A glutamine in a loop of the target, a DUF1499 domain-containing protein from Alphaproteobacteria, lay where the heavy and light chains of an antibody Fv met. All structures here were computed, so every effect on binding is a prediction and not a measurement.

Target sequence: MDFKTFKLTRKPNQFLIAPEGHCQNATPHAAPKTYSVDAQKLEDTFADVALAEPRVTRKQADDGQREFVQRSALMRFPDTITFEAMDLGDGSSTFAIYSRSKVGHSDLGVNRKRIESWLKKLDAALT

Starting Fv: VH: EVQLQQSGAELVKPGASVKLSCTASGFTFTDDKMHWVKQRPEQGLEWIGRIDPFDGYTKYDPKFQGKATITADTSSNTAYLQLSSLTSEDTAVYYCAREGAALYWGQGTTLTVSS VL: DIVLTQSQKFMSTSVGDRVSVTCKASQNINSDLAWYQQKPGQSPKALIYSASKRASGVPDRFTGSGSGTDFTLTISNVQSEDLAEYFCQQDYTAPMTFGGGTKLEIK

A model of the two together, with the target as the first chain:
């Protein structure tokens, strides 16, 4: 996906974290933290966290991105998660992440809760 | 039953354009990305690009940038591959494929570019 | 672009044999490798995804192994219906790329 040009939908079924200026046509819901590892290590560690979650499959992504689908347990509704790591030029890195539902109007906070949970696990894996 | 039905064989002249189609059934069309792949005996399988039918986002191999245009029509569950400025190098079999756990391939469309 | 090399273009075997098809990536692709079977006159069919996971309906005589740069498709107890070309494919990063193929003949 293209974080620079994409637009958020009007539905409350998505959550976006990105650095200031990274998204030109979408307003992030929150800002990312930084990590004391390079972008490749951040990306690979996030992928390990995501793939350890139940009902998650990896999808092909653009260069520099990782993409996953998590399906709900009963109805198998797909939510898509795209992660993009970026080097900050000093050996540290940051990220953009977008989690969204393809089905329904409201996700009852599921996309936000997923990102918060997965990022907590990412932090733990890097310490 | 998941199916990808591709349009019939095409015989076209150099310099023309062609639009190949791939109609999907048996799954939710907007759930999965659709890929296009070119096959020639000497060059093997070459990925052209993909589209996400949900939002229309495309990604191309740089070698096909400007040659290929991938679109999707969610009202007809159909993905398209348009090839422009055809040359003999465009003579190939073209597959569409659905991205699941692996690729699910259509039956292929033979394109022959002949003067 | 990630280059996938299948060093053997042709292999010949007999029914009941065990055969291994190799694929080498030009860089680390983790386990993001799939194997496809293409029988004469047909489109490719998925055998293996994520290096070692069988696609639905694929007999268990087809196994995939490897990670990083070196990958193997093993066909145990080869059957006459296994006459096909076998391709590896990476989806680690765009552009998606394919191996040159290995044609398997059955004597």
């Amino acid at each position: 996906m293209d974080f620079k040009t994409f637009k958020l939908t009007r539905k409350p079924n998505q959550f976006l974290i990105a650095p200031e200026g990274h998204c030109q046509n979408a307003t992030p819901h929150a800002a990312p933290k930084t990590y004391s590892v390079d972008a490749q290590k951040l990306e690979d560690t996030f992928a390990d966290v995501a793939l350890a979650e139940p009902r998650v499959t990896r999808k092909q992504a653009d260069d520099g991105q990782r993409e996953f689908v998590q399906r709900s347990a009963l109805m198998r509704f797909p939510d898509t998660i795209t992660f993009e790591a970026m080097d900050l030029g000093d050996g540290s890195s940051t990220f953009a992440i977008y989690s969204r539902s393809k089905v329904g109007h409201s996700d009852l906070g599921v996309n936000r809760k997923r990102i918060e949970s997965w990022l907590k696990k990412l932090d733990a894996a890097l310490t | 039953e998941v199916q990808l039905q591709q349009s019939g064989a095409e015989l076209v002249k150099p310099g023309a354009s062609v639009k190949l189609s791939c109609t999907a059934s048996g799954f939710t069309f907007t759930d999965d990305k659709m890929h296009w792949v070119k096959q020639r005996p000497e060059q093997g399988l070459e990925w052209i690009g993909r589209i996400d039918p949900f939002d229309g986002y495309t990604k191309y191999d740089p070698k096909f940038q400007g040659k290929a245009t991938i679109t999707a029509d969610t009202s007809s569950n159909t993905a398209y591959l348009q090839l422009s400025s055809l040359t003999s190098e465009d003579t190939a079999v073209y597959y569409c494929a659905r991205e699941g756990a692996a690729l699910y391939w259509g039956q292929g469309t033979t394109l022959t570019v002949s003067s | 672009d990630i280059v996938l090399t299948q060093s053997q273009k042709f292999m010949s075997t007999s029914v009941g044999d065990r055969v291994s098809v190799t694929c080498k990536a030009s860089q680390n692709i983790n386990s993001d490798l799939a194997w496809y079977q293409q029988k004469p006159g047909q489109s490719p069919k998925a055998l293996i995804y994520s290096a070692s996971k069988r696609a639905s309906g694929v007999p268990d005589r087809f196994t995939g192994s490897g990670s990083g740069t070196d990958f193997t498709l093993t066909i145990s107890n080869v059957q006459s219906e296994d006459l096909a070309e076998y391709f590896c494919q990476q989806d680690y990063t765009a552009p998606m790329t394919f191996g040159g193929g290995t044609k398997l003949e059955i004597k």

Antibody residues carry H: or L: for the heavy or light chain and are numbered sequentially along each, without an antibody numbering scheme. Target residues have no prefix. The glutamine, Q60, was contacted by H:K33, H:R50, H:E99, L:D91 and L:M96. Each mutant was compared with the parent sequence, meaning the best design up to that point.

Grafting H:Y57→M onto the starting Fv greatly loosened its predicted grip. This CDR-H2 tyrosine had rested against M1 and D62 and hydrogen-bonded to D62. Methionine has neither the flat ring nor the hydroxyl, which may be why the mutant could not be placed reliably on the target.

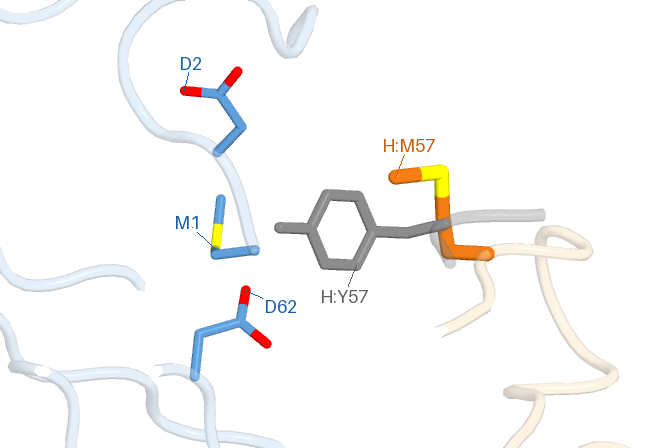
H:Y57→M near target M1, D2 and D62, with the old side chain in gray, the new one in orange and target residues in blue. Only one of the repeated predictions is pictured each time, with dashes for its possible hydrogen bonds; a bond that most other predictions lack is treated as absent in the text.

According to the prediction, H:D32→T made the binder much worse at holding the target. The CDR-H1 aspartate had only grazed K59 and K102, and the mutant had no trustworthy binding mode. Such light contact did not explain the loss, though a negative charge near these lysines may have helped from a distance.

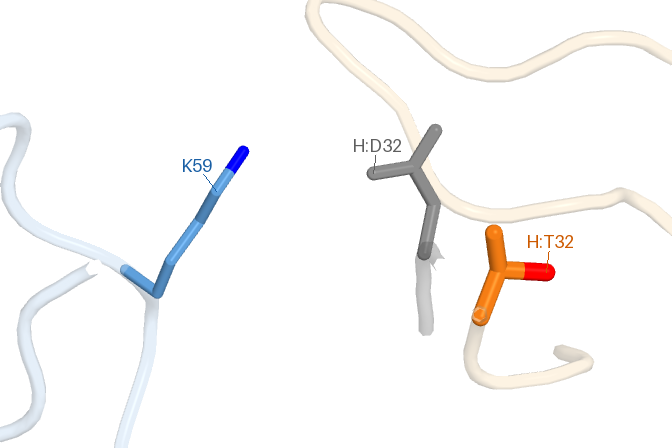
H:D32→T beside target K59.

The change H:K33→V was computed to be strongly destabilizing for binding. In CDR-H1, the lysine had formed a salt bridge with E67 and a hydrogen bond to the backbone of Q60. A nonpolar valine side chain can make neither, and the model of the complex became uncertain.

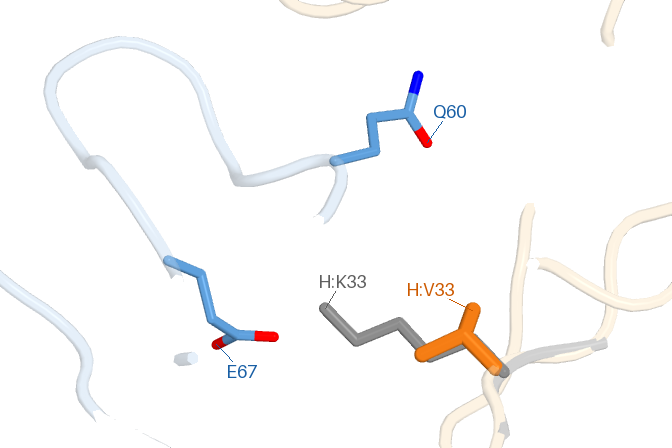
H:K33→V laid onto the parent's pose, with target Q60 and E67.

Predicted binding worsened with L:D32→Q. The CDR-L1 aspartate had lain against R58 in a salt bridge, and with glutamine no dependable pose emerged. Glutamine is polar but neutral, so the missing charge was a likely cause.

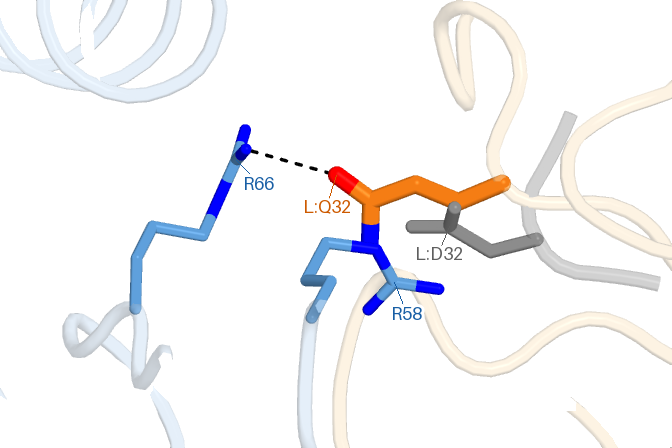
L:D32→Q with target R58 and R66.

With H:K33→D, predicted binding moved upward. The charge reversal gave up the lysine's bonds to E67 and the Q60 backbone and formed a salt bridge with target K59. Since valine had fared badly here, simply removing the lysine seemed insufficient: the position apparently needed a charged partner, and K59 served better than E67. This mutant became the parent sequence.

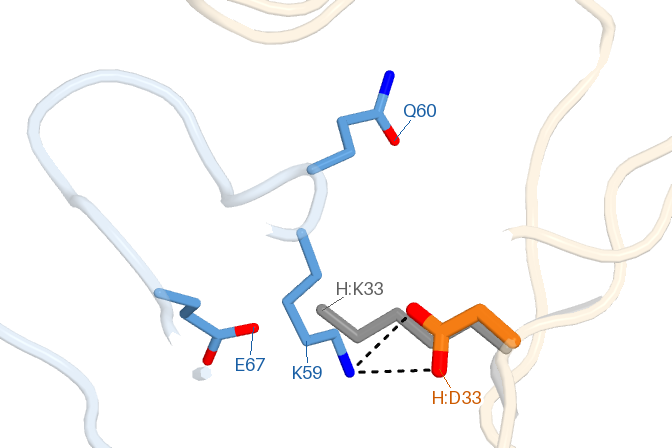
H:K33→D among target K59, Q60 and E67.

Introducing L:D91→L left the modelled grip about the same. The CDR-L3 aspartate had formed a salt bridge with R58, whereas leucine only brushed R58, K59 and Q60. Elsewhere, H:R50 lost its contact with A61 and L:T93 its hydrogen bond to D63. The contacts did not show why these losses cost so little, although L:D32 remained available to pair with R58. The change was not kept.

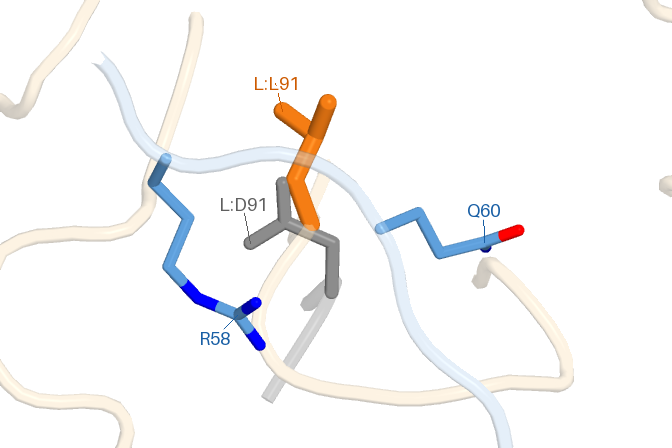
L:D91→L beside target R58 and Q60.

By the prediction, L:N30→D left the binder far less able to hold the target. This CDR-L1 asparagine had hydrogen-bonded to D44, in a target helix. Aspartate has nearly the same shape but replaces the donor amide with a negative charge, which D44 would probably repel. No convincing complex was found.

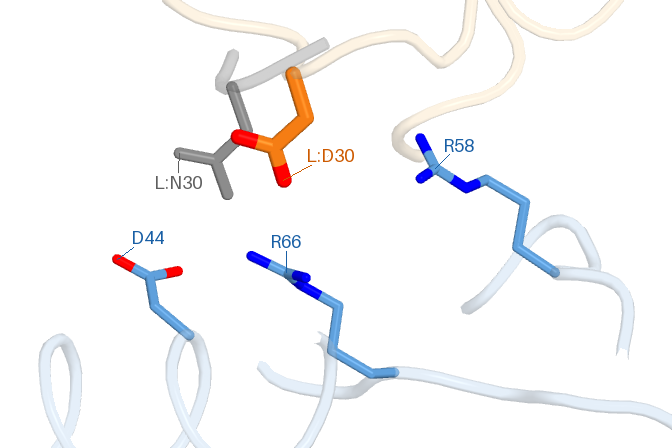
L:N30→D with target D44, R58 and R66.

The change H:G100→L was predicted to stabilize binding. The CDR-H3 glycine had just reached R58, and leucine made only glancing contact with R58 and R71, so the contacts offered little explanation. A side chain may have filled spare room or restricted a flexible loop. It joined H:D33 in the parent sequence.

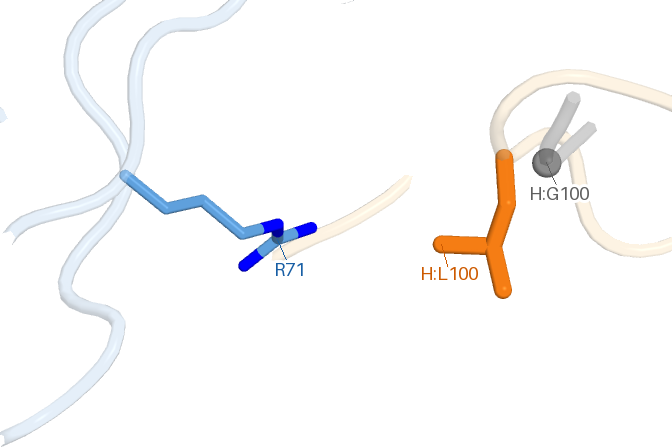
H:G100→L near target R71.

Modelled binding worsened sharply with H:R50→Y. The CDR-H2 arginine had lain along Q60, hydrogen-bonded to it and formed a salt bridge with D62. A rigid, neutral tyrosine seemed a poor stand-in for that flexible, charged side chain, and the mutant's position on the target was left in doubt.

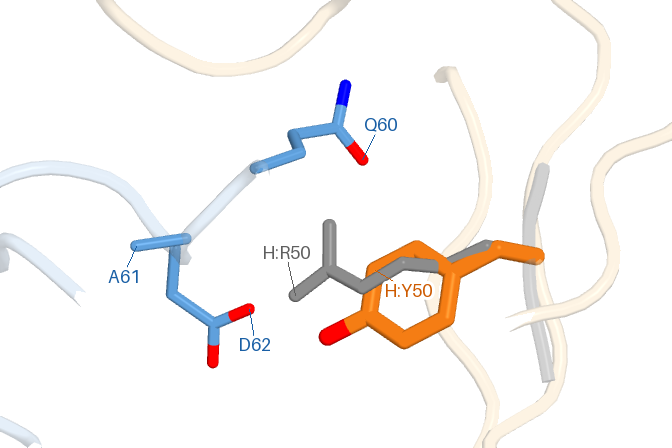
H:R50→Y laid onto the parent's pose, with target Q60, A61 and D62.

For H:D31→W, the predicted direction of binding was upward. This CDR-H1 aspartate had bridged to R71 in the starting design, but in the parent sequence it only lay against P78 and hydrogen-bonded to K102 through the backbone. Tryptophan kept that bond and spread across F77, P78 and V103. Covering this hydrophobic patch with a broad ring probably accounted for the gain, and the change was carried forward.

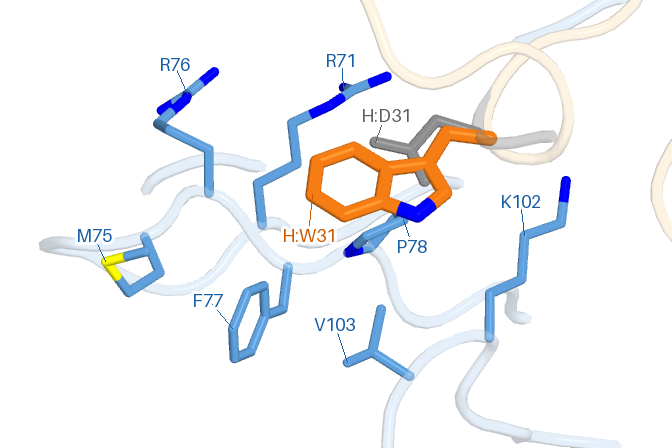
H:D31→W with target R71, M75, R76, F77, P78, K102 and V103.

Grafting H:R50→Y onto the parent sequence that now carried H:W31 loosened its predicted grip. This time the complex could be modelled, and tyrosine made only faint contact with Q60 and D62, losing the arginine's hydrogen bond and salt bridge. H:D33 also came close to the like charge of E67, a possible further penalty.

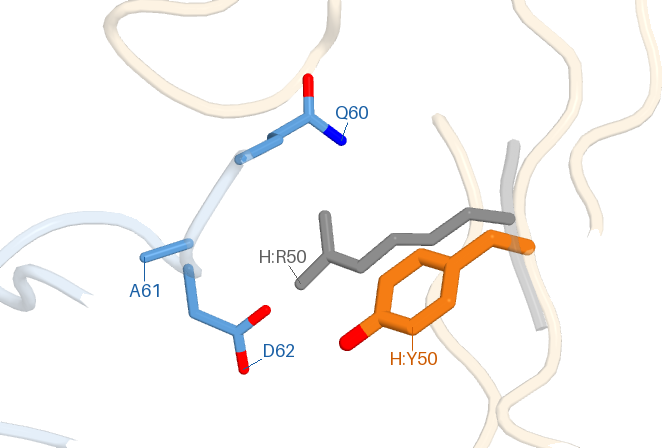
H:R50→Y beside target Q60, A61 and D62.

According to the model, H:D52→Y made the binder much worse at holding the target. The CDR-H2 aspartate had formed a salt bridge with K102. Tyrosine removed the charge and added bulk, and because the mutant gave no reliable pose, either could have been responsible.

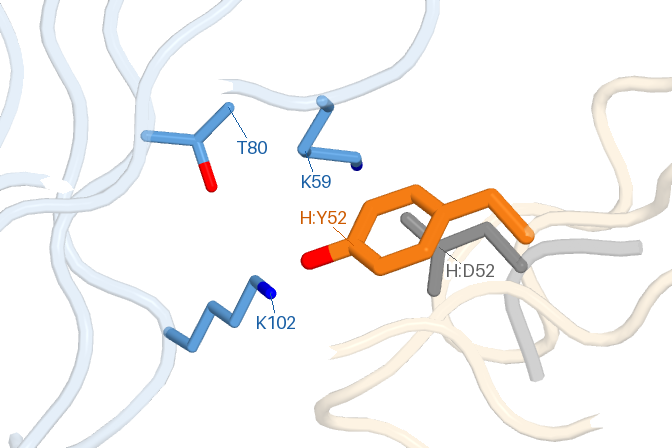
H:D52→Y with target K59, T80 and K102.

The change L:D32→E came out roughly neutral for predicted binding. Like aspartate, glutamate lay against R58 and formed a salt bridge with it. Glutamine, of similar length but uncharged, had done worse in an earlier background, suggesting that charge mattered more than reach. The parent sequence kept its aspartate.

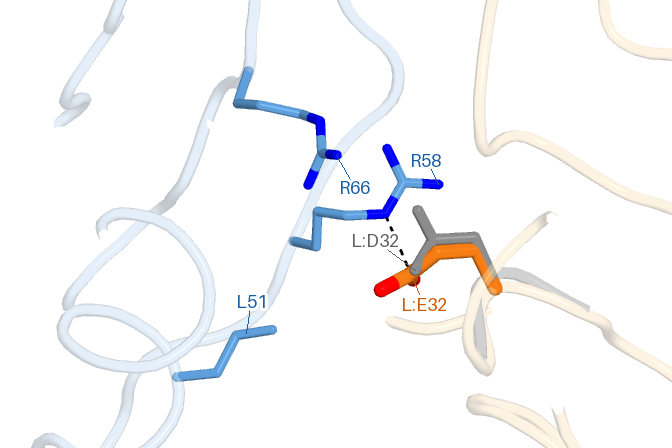
L:D32→E with target L51, R58 and R66.

Computed binding held steady with H:L100→Y. Where leucine had skimmed R58 and R71, tyrosine settled against R71 and hydrogen-bonded to R76. The added contacts brought no clear gain, so the benefit over glycine may have come mainly from having a sizeable side chain at all. Leucine was retained.

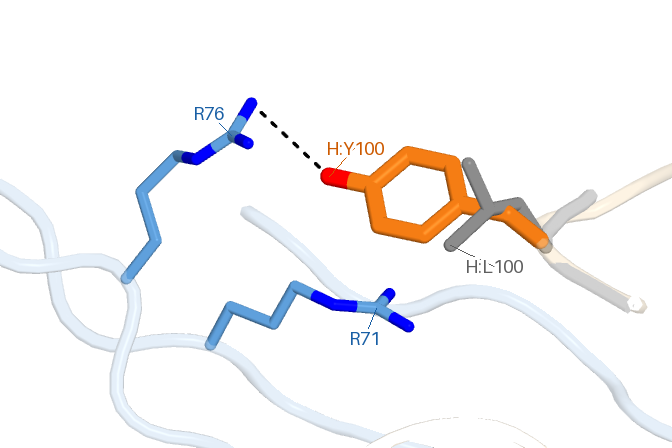
H:L100→Y beside target R71 and R76.

With H:R50→L, predicted binding moved steeply downward. Leucine still lay against Q60, but the hydrogen bond to it and the salt bridge with D62 were gone, as was the contact of H:Y57 with D62. H:K59 gained a salt bridge with D62 and L:Y92 a backbone hydrogen bond to R58, without making up the loss. Together with the tyrosine mutants, this suggested that the position needed arginine's polar bonds as well as its bulk.

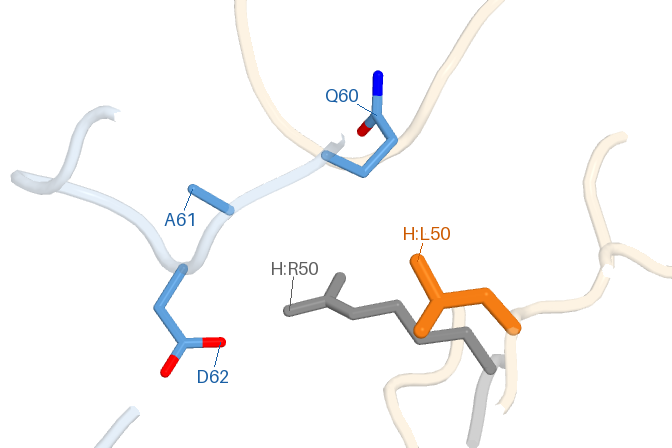
H:R50→L with target Q60, A61 and D62.

The best design overall was H:D31→W + H:K33→D + H:G100→L, with the light chain unchanged. It was predicted to bind far better than the starting Fv, and its interface was modelled with confidence. In that model H:D32, once a marginal contact, formed a salt bridge with R71.

Final Fv: VH: EVQLQQSGAELVKPGASVKLSCTASGFTFTWDDMHWVKQRPEQGLEWIGRIDPFDGYTKYDPKFQGKATITADTSSNTAYLQLSSLTSEDTAVYYCARELAALYWGQGTTLTVSS VL: DIVLTQSQKFMSTSVGDRVSVTCKASQNINSDLAWYQQKPGQSPKALIYSASKRASGVPDRFTGSGSGTDFTLTISNVQSEDLAEYFCQQDYTAPMTFGGGTKLEIK

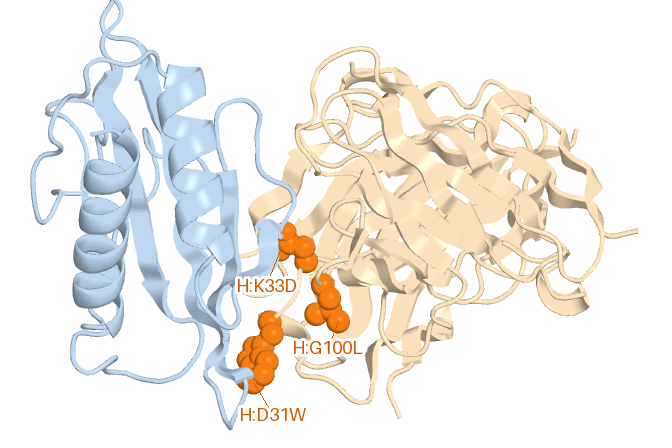
The whole final complex, with the target in pale blue, the binder in pale orange and the side chains that differ from the start as orange spheres.

Overall, the predictions favored a binder that enclosed Q60 and matched the charges around it. On the acidic side, they favored arginine at H:50 to engage both Q60 and D62, tyrosine at H:57 against M1 and D62, and a neutral hydrogen-bond donor at L:30 facing D44. The target's basic residues called for acids: aspartate at H:33 for K59, at H:52 for K102 and at H:32 for R71, and aspartate or glutamate at L:32 for R58. A large aromatic at H:31 suited the patch of F77, P78 and V103. There was more latitude at H:100, where tyrosine did about as well as the leucine that had improved on glycine, and at L:91, which tolerated leucine. The predictions argued against placing an acid opposite D44, stripping the ring and hydroxyl from H:57, or putting uncharged side chains at H:32, H:33, H:50, H:52 or L:32.